Interviewer: The target is Enterocin A Immunity, from unclassified Lachnospiraceae: MNKFKKDTLLPILYDLALDETTQEDERKIIIDAKNRLETGEDFLTTVSKLKGGLMIVSADHILTENVLKLYSELLRQYPKRDIFGLPGGFIV

The starting antibody Fv, numbered sequentially along each chain, is: VH: EVQLQQSGAELVRPGALVKLSCKASGFTITDHGMHWVKQRPEQGLELIGWIYPGKGITIYDPKFQDKASITADTSSNTAYLQLSSLTSEDTAVYYCARLIGPKRDYWGQGTTLTVSS VL: DIKMTQSPSSMSASLGESVTITCKASRDIDDFLSWYQQKPWKSPKTLIYYTEYLKDGVPSRFSGSGSGQDYSLTISSLESDDTATYYCLQIDNLNGTFGSGTKLELK

In silico complex, binder last:
């Protein structure tokens, strides 16, 4: 998959925010990222926040299928070092 | 309901060894980071370390690497903190916790350890 | 090895005021910062995770903000129940680091 741009990421965030299977902790992170992109915040900063938020949620539970697809691609494009209590990232 | 139930207060002599326990309910510790935190009387919080049992990973703050041993028993869903060569500096409340995740930052009630002659 | 500088170490404020507590990291911690409240003889209680997200059940008068190295906890409309010690925690490495704490008292 090509690197995300605002025009390719924003529709994915809309779809996930409206998807009934998205859990509330996941939805909170996704809506925040969507709103940041819509208000013109820096794209790379927004991606970093989205990735980190989903990483924190993944420490609690296995992400829903469609959110996990987004998260896995974010980690592939924008790798993150190990954090406190979640070694090696969370990839199924 | 997630709960972390810690073992009772300990009064021990200098030079002794103690093993504190933290039994989890409402989740399986295998797939989570379980953290230990020290708080001396009238002092701040210090991280001792954490264990991720399902990946076989244990991390210690360097300050505690020769003092603490963190283990887990997944069959009893219990994490342990062992402290050796006890001195008055080890007198503290010890907390177990899960310190990551939006719904799973839970703290045990704490175990008071008193080291006295 | 990440150092956290928390300030102030203590403060007094009146009911209904707003206060701000700050934590500065020795490097960019990518928003991986949480805030905790601890009352005497009680376990710490999580207020905010990942810089700005309130844990369920935490009143909305608590808010978190920041980015990079600089993070803040703001408590608006102070109530007497807010008398406590507050700690930040950064988790952007394997060890993690607590701030030194801020003792808040109501006048």
């Amino acid at each position: 998959m090509n690197k995300f741009k605002k025009d390719t990421l924003l529709p994915i965030l809309y779809d996930l925010a409206l998807d009934e299977t998205t859990q509330e902790d996941e939805r909170k992170i996704i809506i925040d990222a969507k709103n940041r992109l819509e208000t013109g915040e820096d794209f790379l900063t927004t991606v970093s926040k989205l990735k980190g938020g989903l990483m924190i949620v993944s420490a609690d539970h296995i992400l829903t299928e469609n959110v996990l697809k987004l998260y896995s691609e974010l980690l592939r494009q924008y790798p993150k070092r190990d954090i406190f209590g979640l070694p090696g990232g969370f990839i199924v | 309901e997630v709960q972390l139930q810690q073992s009772g207060a300990e009064l021990v002599r200098p030079g002794a060894l103690v093993k504190l326990s933290c039994k989890a309910s409402g989740f399986t510790i295998t797939d989570h980071g379980m953290h230990w935190v020290k708080q001396r009387p009238e002092q701040g919080l210090e991280l001792i370390g954490w264990i991720y049992p399902g990946k076989g990973i244990t991390i210690y703050d360097p300050k505690f690497q020769d003092k603490a041993s963190i283990t887990a028993d997944t069959s009893s869903n219990t994490a342990y903190l062992q402290l050796s060569s006890l001195t008055s500096e080890d007198t503290a409340v010890y907390y177990c916790a899960r310190l990551i995740g939006p719904k799973r930052d839970y703290w045990g009630q704490g175990t008071t350890l008193t080291v006295s002659s | 090895d990440i150092k956290m500088t928390q300030s102030p170490s203590s403060m007094s404020a009146s009911l209904g005021e707003s206060v701000t507590i700050t934590c500065k990291a020795s490097r960019d911690i990518d928003d991986f910062l949480s805030w905790y409240q601890q009352k005497p003889w009680k376990s710490p209680k999580t207020l905010i995770y990942y810089t700005e997200y309130l844990k369920d059940g935490v009143p909305s008068r608590f808010s978190g903000s920041g980015s990079g190295q600089d993070y803040s906890l703001t408590i608006s409309s102070l109530e007497s129940d807010d008398t406590a010690t507050y700690y930040c925690l950064q988790i952007d490495n394997l060890n993690g680091t607590f701030g030194s704490g801020t003792k808040l008292e109501l006048k």

Designer: All structures and binding changes here come from computed predictions, not measurements.

Interviewer: The first mutant pairs heavy G54K in CDR-H2 with light F32Y in CDR-L1. What do the original residues touch?

Designer: G54 has no steady contact; F32 rests against target G52, M55, I56, K80 and I83. The predicted effect is strongly negative. No reliable pose emerges, leaving the cause unclear.

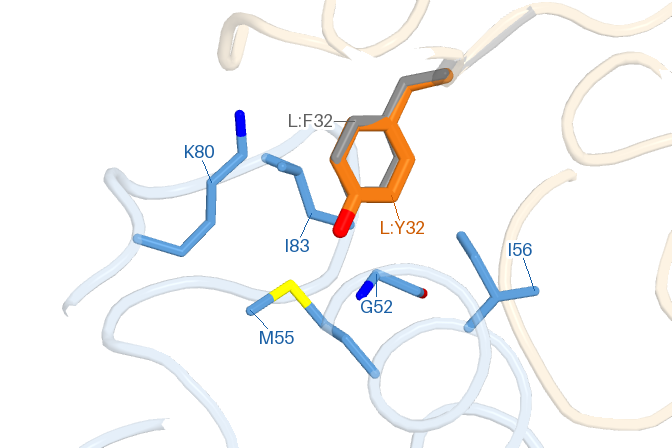
Light F32Y overlaid on the reference pose near target M55, I56 and I83, with the old side chain gray, the new orange and the target blue. Each close-up shows one of several predicted models, with close polar atoms joined by dashes; the text goes by what most predictions agree on, which may be fewer bonds.

Interviewer: What about light F32W with framework Y49R?

Designer: Y49 only grazes target K28 and I56. Predicted stability is essentially unchanged. The pose shifts, W32 keeps only target M55 and I83, and R49 finds no partner. Gains and losses elsewhere may cancel.

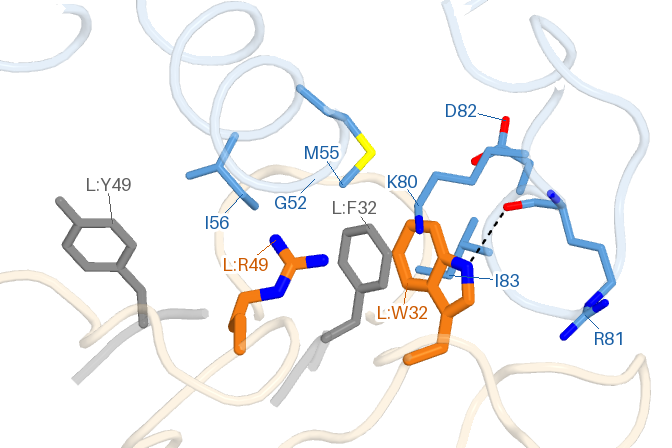
Light F32W and Y49R, with target M55, I56 and I83.

Interviewer: And heavy K103R in CDR-H3 with light N93T in CDR-L3?

Designer: Through their backbones, K103 hydrogen-bonds to target D60 and N93 to target F84. This pair is predicted to stabilize the complex and becomes the reference. R103 forms salt bridges with target D25 and D60 and touches H61, while T93 loses its bond. Arginine's broad charged group probably suits the two acids.

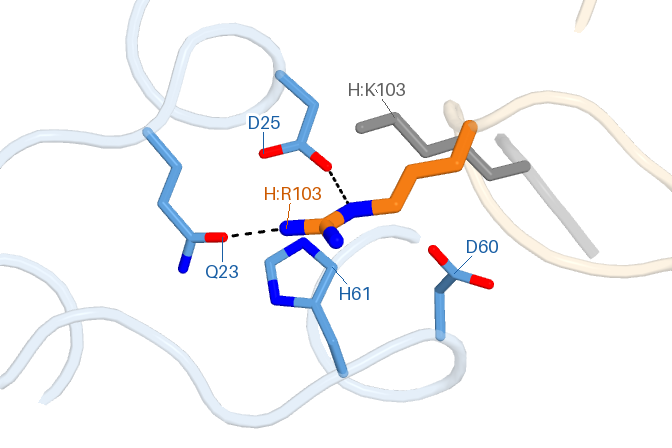
Heavy K103R near target D25, D60 and H61.

Interviewer: Suppose heavy G33N, in CDR-H1, accompanies light F32Y.

Designer: G33 lacks a steady partner, and F32 covers its largely nonpolar patch. The predicted effect is negative. N33 bonds to the target G85 backbone, but Y32 loses target I56, and light Y50 loses a bond to target K49, possibly outweighing the gain.

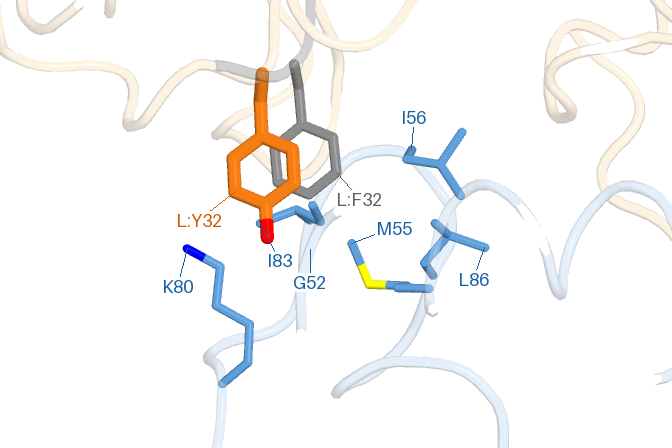
Light F32Y near target M55, I56 and I83.

Interviewer: How about heavy R104L in CDR-H3 and light K55I in CDR-L2?

Designer: Neither original holds a steady contact in the reference. The mutant is predicted to destabilize the complex greatly. It has no dependable pose, and the contacts offer no explanation.

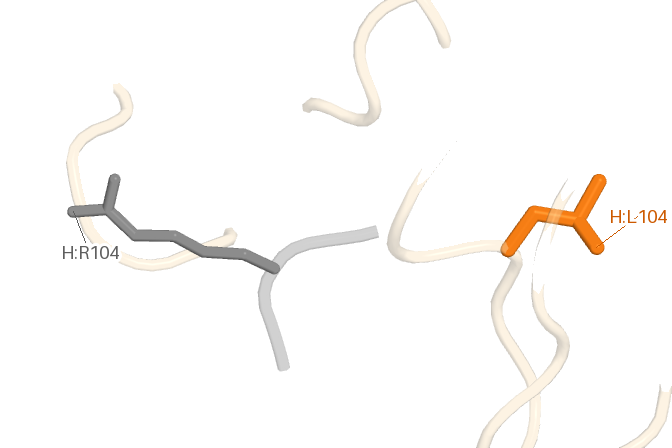
Heavy R104L overlaid on the reference pose, with no target residue close enough to draw.

Interviewer: And heavy R104L with heavy I57T?

Designer: I57, in CDR-H2, leans on target P87. The predicted effect is sharply negative, without a trustworthy pose. I can't separate the two substitutions.

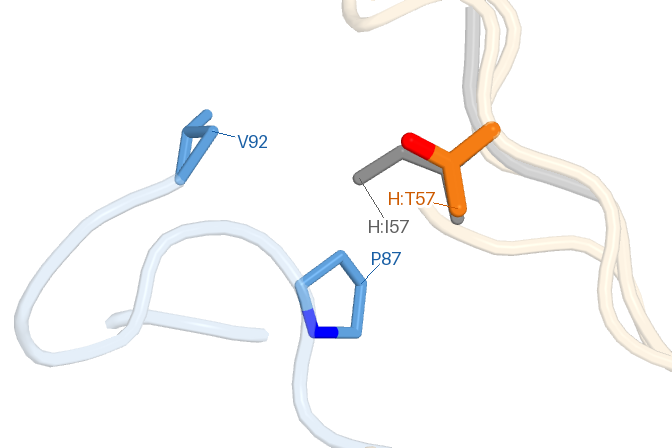
Heavy I57T overlaid on the reference pose near target P87 and V92.

Interviewer: What happens in CDR-L3 with light I91F and T93D?

Designer: I91 contacts target L86, and T93 brushes target F84 and G85. A large destabilization is predicted, with no clear pose. Added bulk or charge may fit this nonpolar loop poorly.

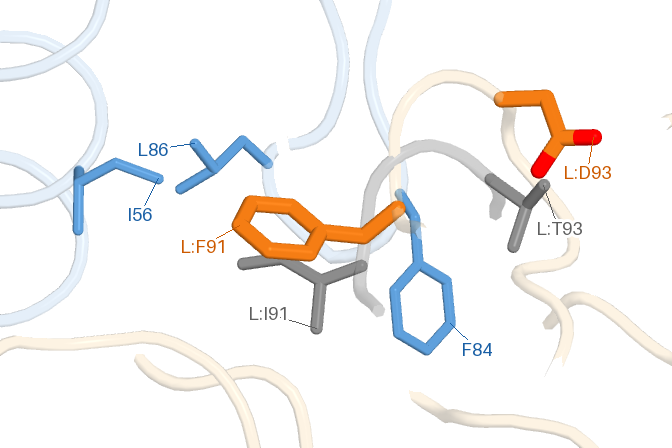
Light I91F and T93D, with target I56, F84 and L86.

Interviewer: Take heavy R104L with its neighbor D105N.

Designer: Neither original engages the target steadily. The predicted effect is positive, so both carry forward. L104 lies against target D60 and bonds to it through the backbone, while heavy H32 and R98 gain contacts nearby. N105 finds no partner, but removing an acid may help the loop settle. Leucine's value seems to depend on its accompanying substitution.

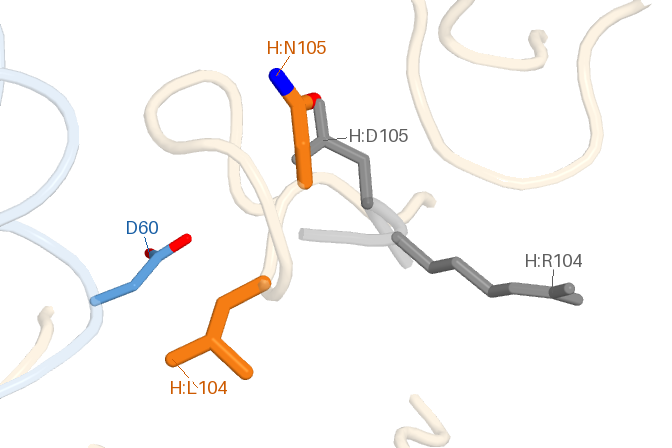
Heavy R104L and D105N near target D60, with the old binder overlaid on the new pose.

Interviewer: What of heavy R98L in CDR-H3 with light Y50H in CDR-L2?

Designer: R98 pairs with target D60 and bonds to the A59 backbone. Y50 lies along the target helix from K49 to I56, making two backbone bonds. The mutant is predicted to destabilize the complex severely. Its pose is uncertain; leucine cannot make those polar side-chain contacts, and histidine may cover too little helix.

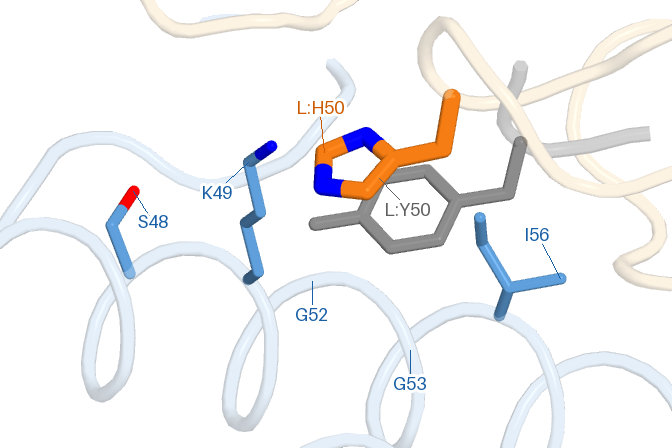
Light Y50H near target K49, G52, G53 and I56.

Interviewer: And heavy H32G with light D30P, both in CDR1 loops?

Designer: H32 touches target D60 and bonds to its backbone; D30 forms a salt bridge with target K80. The predicted effect is heavily negative. G32 merely skims target A59, P30 has no partner, and the shifted pose breaks heavy R98's bridge to target D60. Losing these polar anchors probably matters.

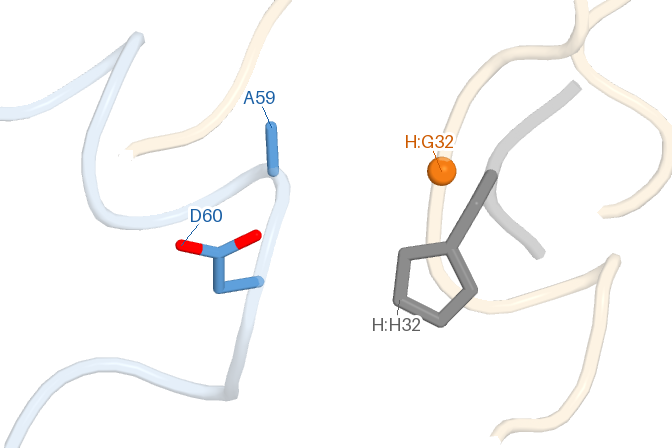
Heavy H32G near target A59 and D60.

Interviewer: Consider heavy L99S in CDR-H3 and light E52N in CDR-L2.

Designer: L99 has no steady contact here. E52 pairs with target R36, though it also sits near the like-charged D32. Marked destabilization is predicted, with no convincing pose. The salt bridge may outweigh that repulsion, or L99 may support its loop.

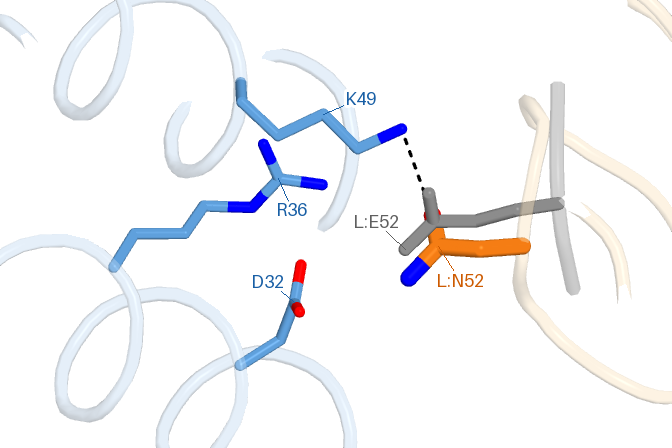
Light E52N near target D32, R36 and K49.

Interviewer: How does light F32W fare beside light G96D?

Designer: F32 now touches target G52 and I56; G96, in CDR-L3, has no steady partner. The predicted effect is strongly negative and the pose unresolved. Tryptophan was tolerated earlier, which casts suspicion on the aspartate, though the reference has changed too.

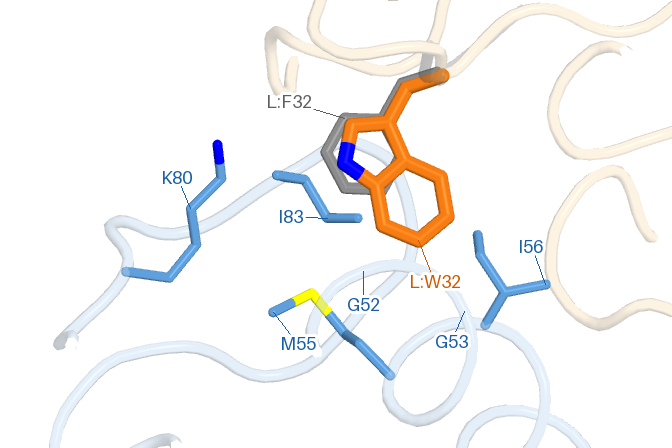
Light F32W overlaid on the reference pose near target G52, I56 and I83.

Interviewer: What if heavy L99P joins the reversion L104R?

Designer: Of the originals, only L104 holds the target, at D60. This is predicted to destabilize the complex. R104 still bonds to target D60, but heavy H32 loses its hold there and R98 its salt bridge. Proline, still without a partner, may distort the loop.

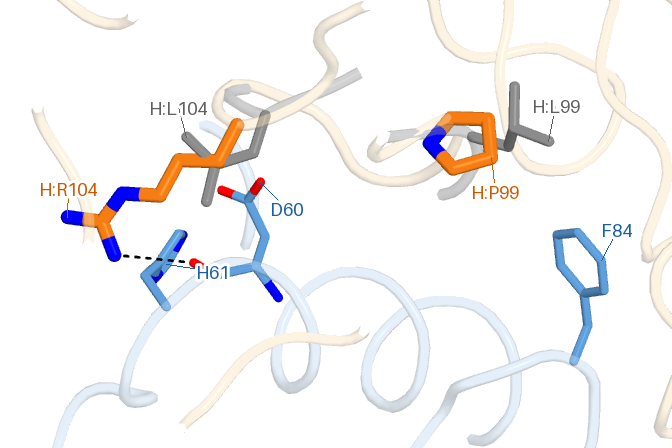
Heavy L104R and L99P, with target D60, H61 and F84.

Interviewer: And light D56I in CDR-L2 with light T93G?

Designer: D56 forms a salt bridge with target K28, and T93 grazes target F84. The predicted effect is negative. G93 still grazes it, but I56 makes no contact and light D92 loses target K80. Two lost charge pairs plausibly explain the decline.

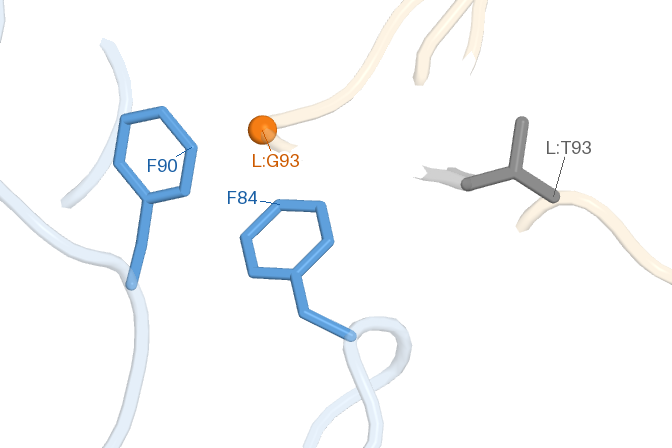
Light T93G near target F84 and F90, with the old binder overlaid on the new pose.

Interviewer: What about heavy G101W in CDR-H3 with light Y53M in CDR-L2?

Designer: G101 lightly touches target I56 and D60. Y53 rests on target I29 and hydrogen-bonds to D32. The prediction is substantial destabilization, without a credible pose. Tryptophan may crowd the loop, and methionine lacks tyrosine's hydroxyl.

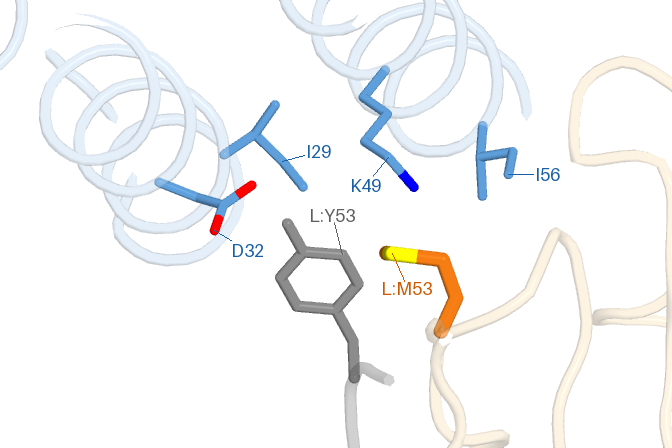
Light Y53M near target I29 and D32.

Interviewer: Suppose heavy R98Y comes with light T51Y.

Designer: R98 holds target A59 and D60; T51, in CDR-L2, barely reaches target K49. The predicted effect is about neutral, so the reference stays. Y98 hydrogen-bonds to both former partners, and Y51 to target R36 and K49, while some packing disappears elsewhere. Hydrogen bonding may partly replace charge at heavy 98.

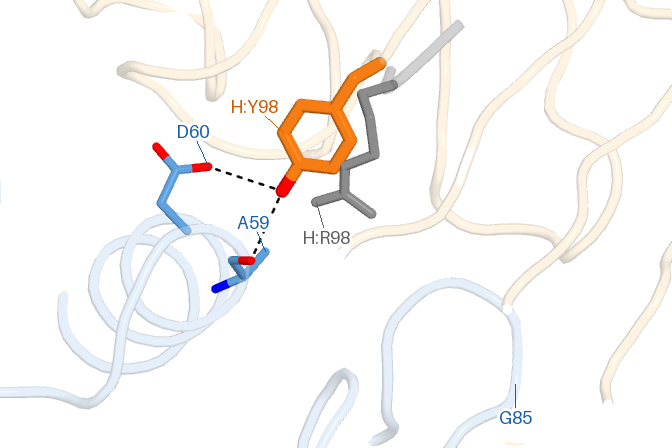
Heavy R98Y near target A59 and D60.

Interviewer: And heavy H32Y with light F32Y?

Designer: H32 bonds to the target D60 backbone, and F32 touches target G52 and I56. Together the substitutions are predicted to destabilize the complex. Heavy Y32 rests on target D60 and H61 without that bond, while light Y32 adds target M55 and K80. The extra packing apparently fails to compensate.

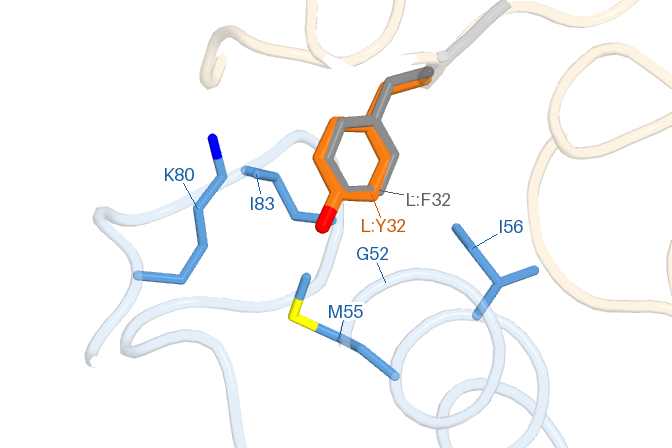
Light F32Y near target M55, I56 and K80.

Interviewer: How about heavy G33N with heavy I57T?

Designer: Neither original has a steady contact in this reference. The pair is predicted to stabilize the complex and is kept. N33 hydrogen-bonds to the target F84 backbone, a plausible source of the gain, while T57 finds no partner. Both appeared in poorer mutants, so context seems to matter.

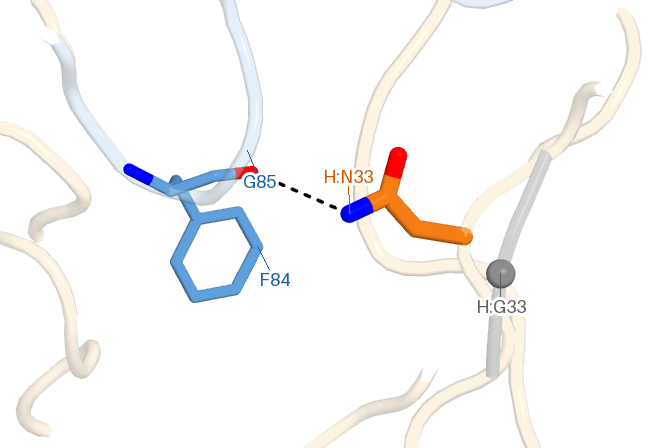
Heavy G33N near target F84 and G85.

Interviewer: Which design comes out best overall?

Designer: That one, carrying heavy G33N, I57T, K103R, R104L and D105N, plus light N93T. It is predicted to be far more stable in complex than the start: VH: EVQLQQSGAELVRPGALVKLSCKASGFTITDHNMHWVKQRPEQGLELIGWIYPGKGTTIYDPKFQDKASITADTSSNTAYLQLSSLTSEDTAVYYCARLIGPRLNYWGQGTTLTVSS VL: DIKMTQSPSSMSASLGESVTITCKASRDIDDFLSWYQQKPWKSPKTLIYYTEYLKDGVPSRFSGSGSGQDYSLTISSLESDDTATYYCLQIDTLNGTFGSGTKLELK

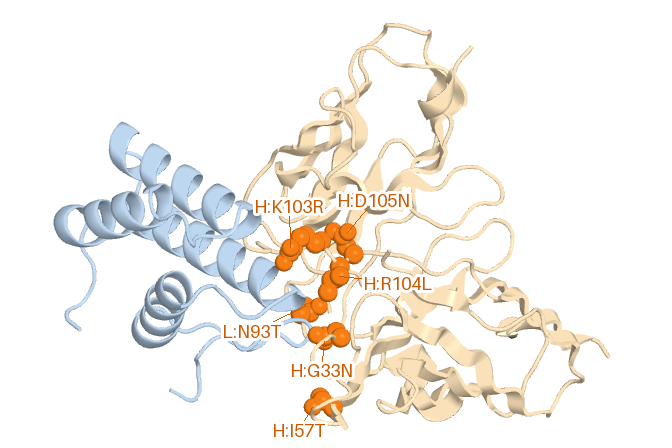
The final complex, with the target pale blue, the binder pale orange and the changed side chains as orange spheres.

Interviewer: What does this target want from a binder?

Designer: The predictions favor polar partners around target D60 and D25: histidine at heavy 32, arginine at heavy 103, and arginine or perhaps tyrosine at heavy 98, with leucine at heavy 104 beside N105. Target F84 takes nonpolar and aromatic packing from heavy H35, L47, W50, L99 and I100 and light I91, plus backbone bonds from heavy N33 and light T93.

On the target's helices, they favor light F32, Y50 and Y53, with acidic light D30, D31, E52 and D92 facing target K80, K49, R36 and R81. They discourage removing those charge pairs, tyrosine at light 32, and added bulk at heavy 101 or light 91. Since every substitution comes paired, each single-position preference remains an inference.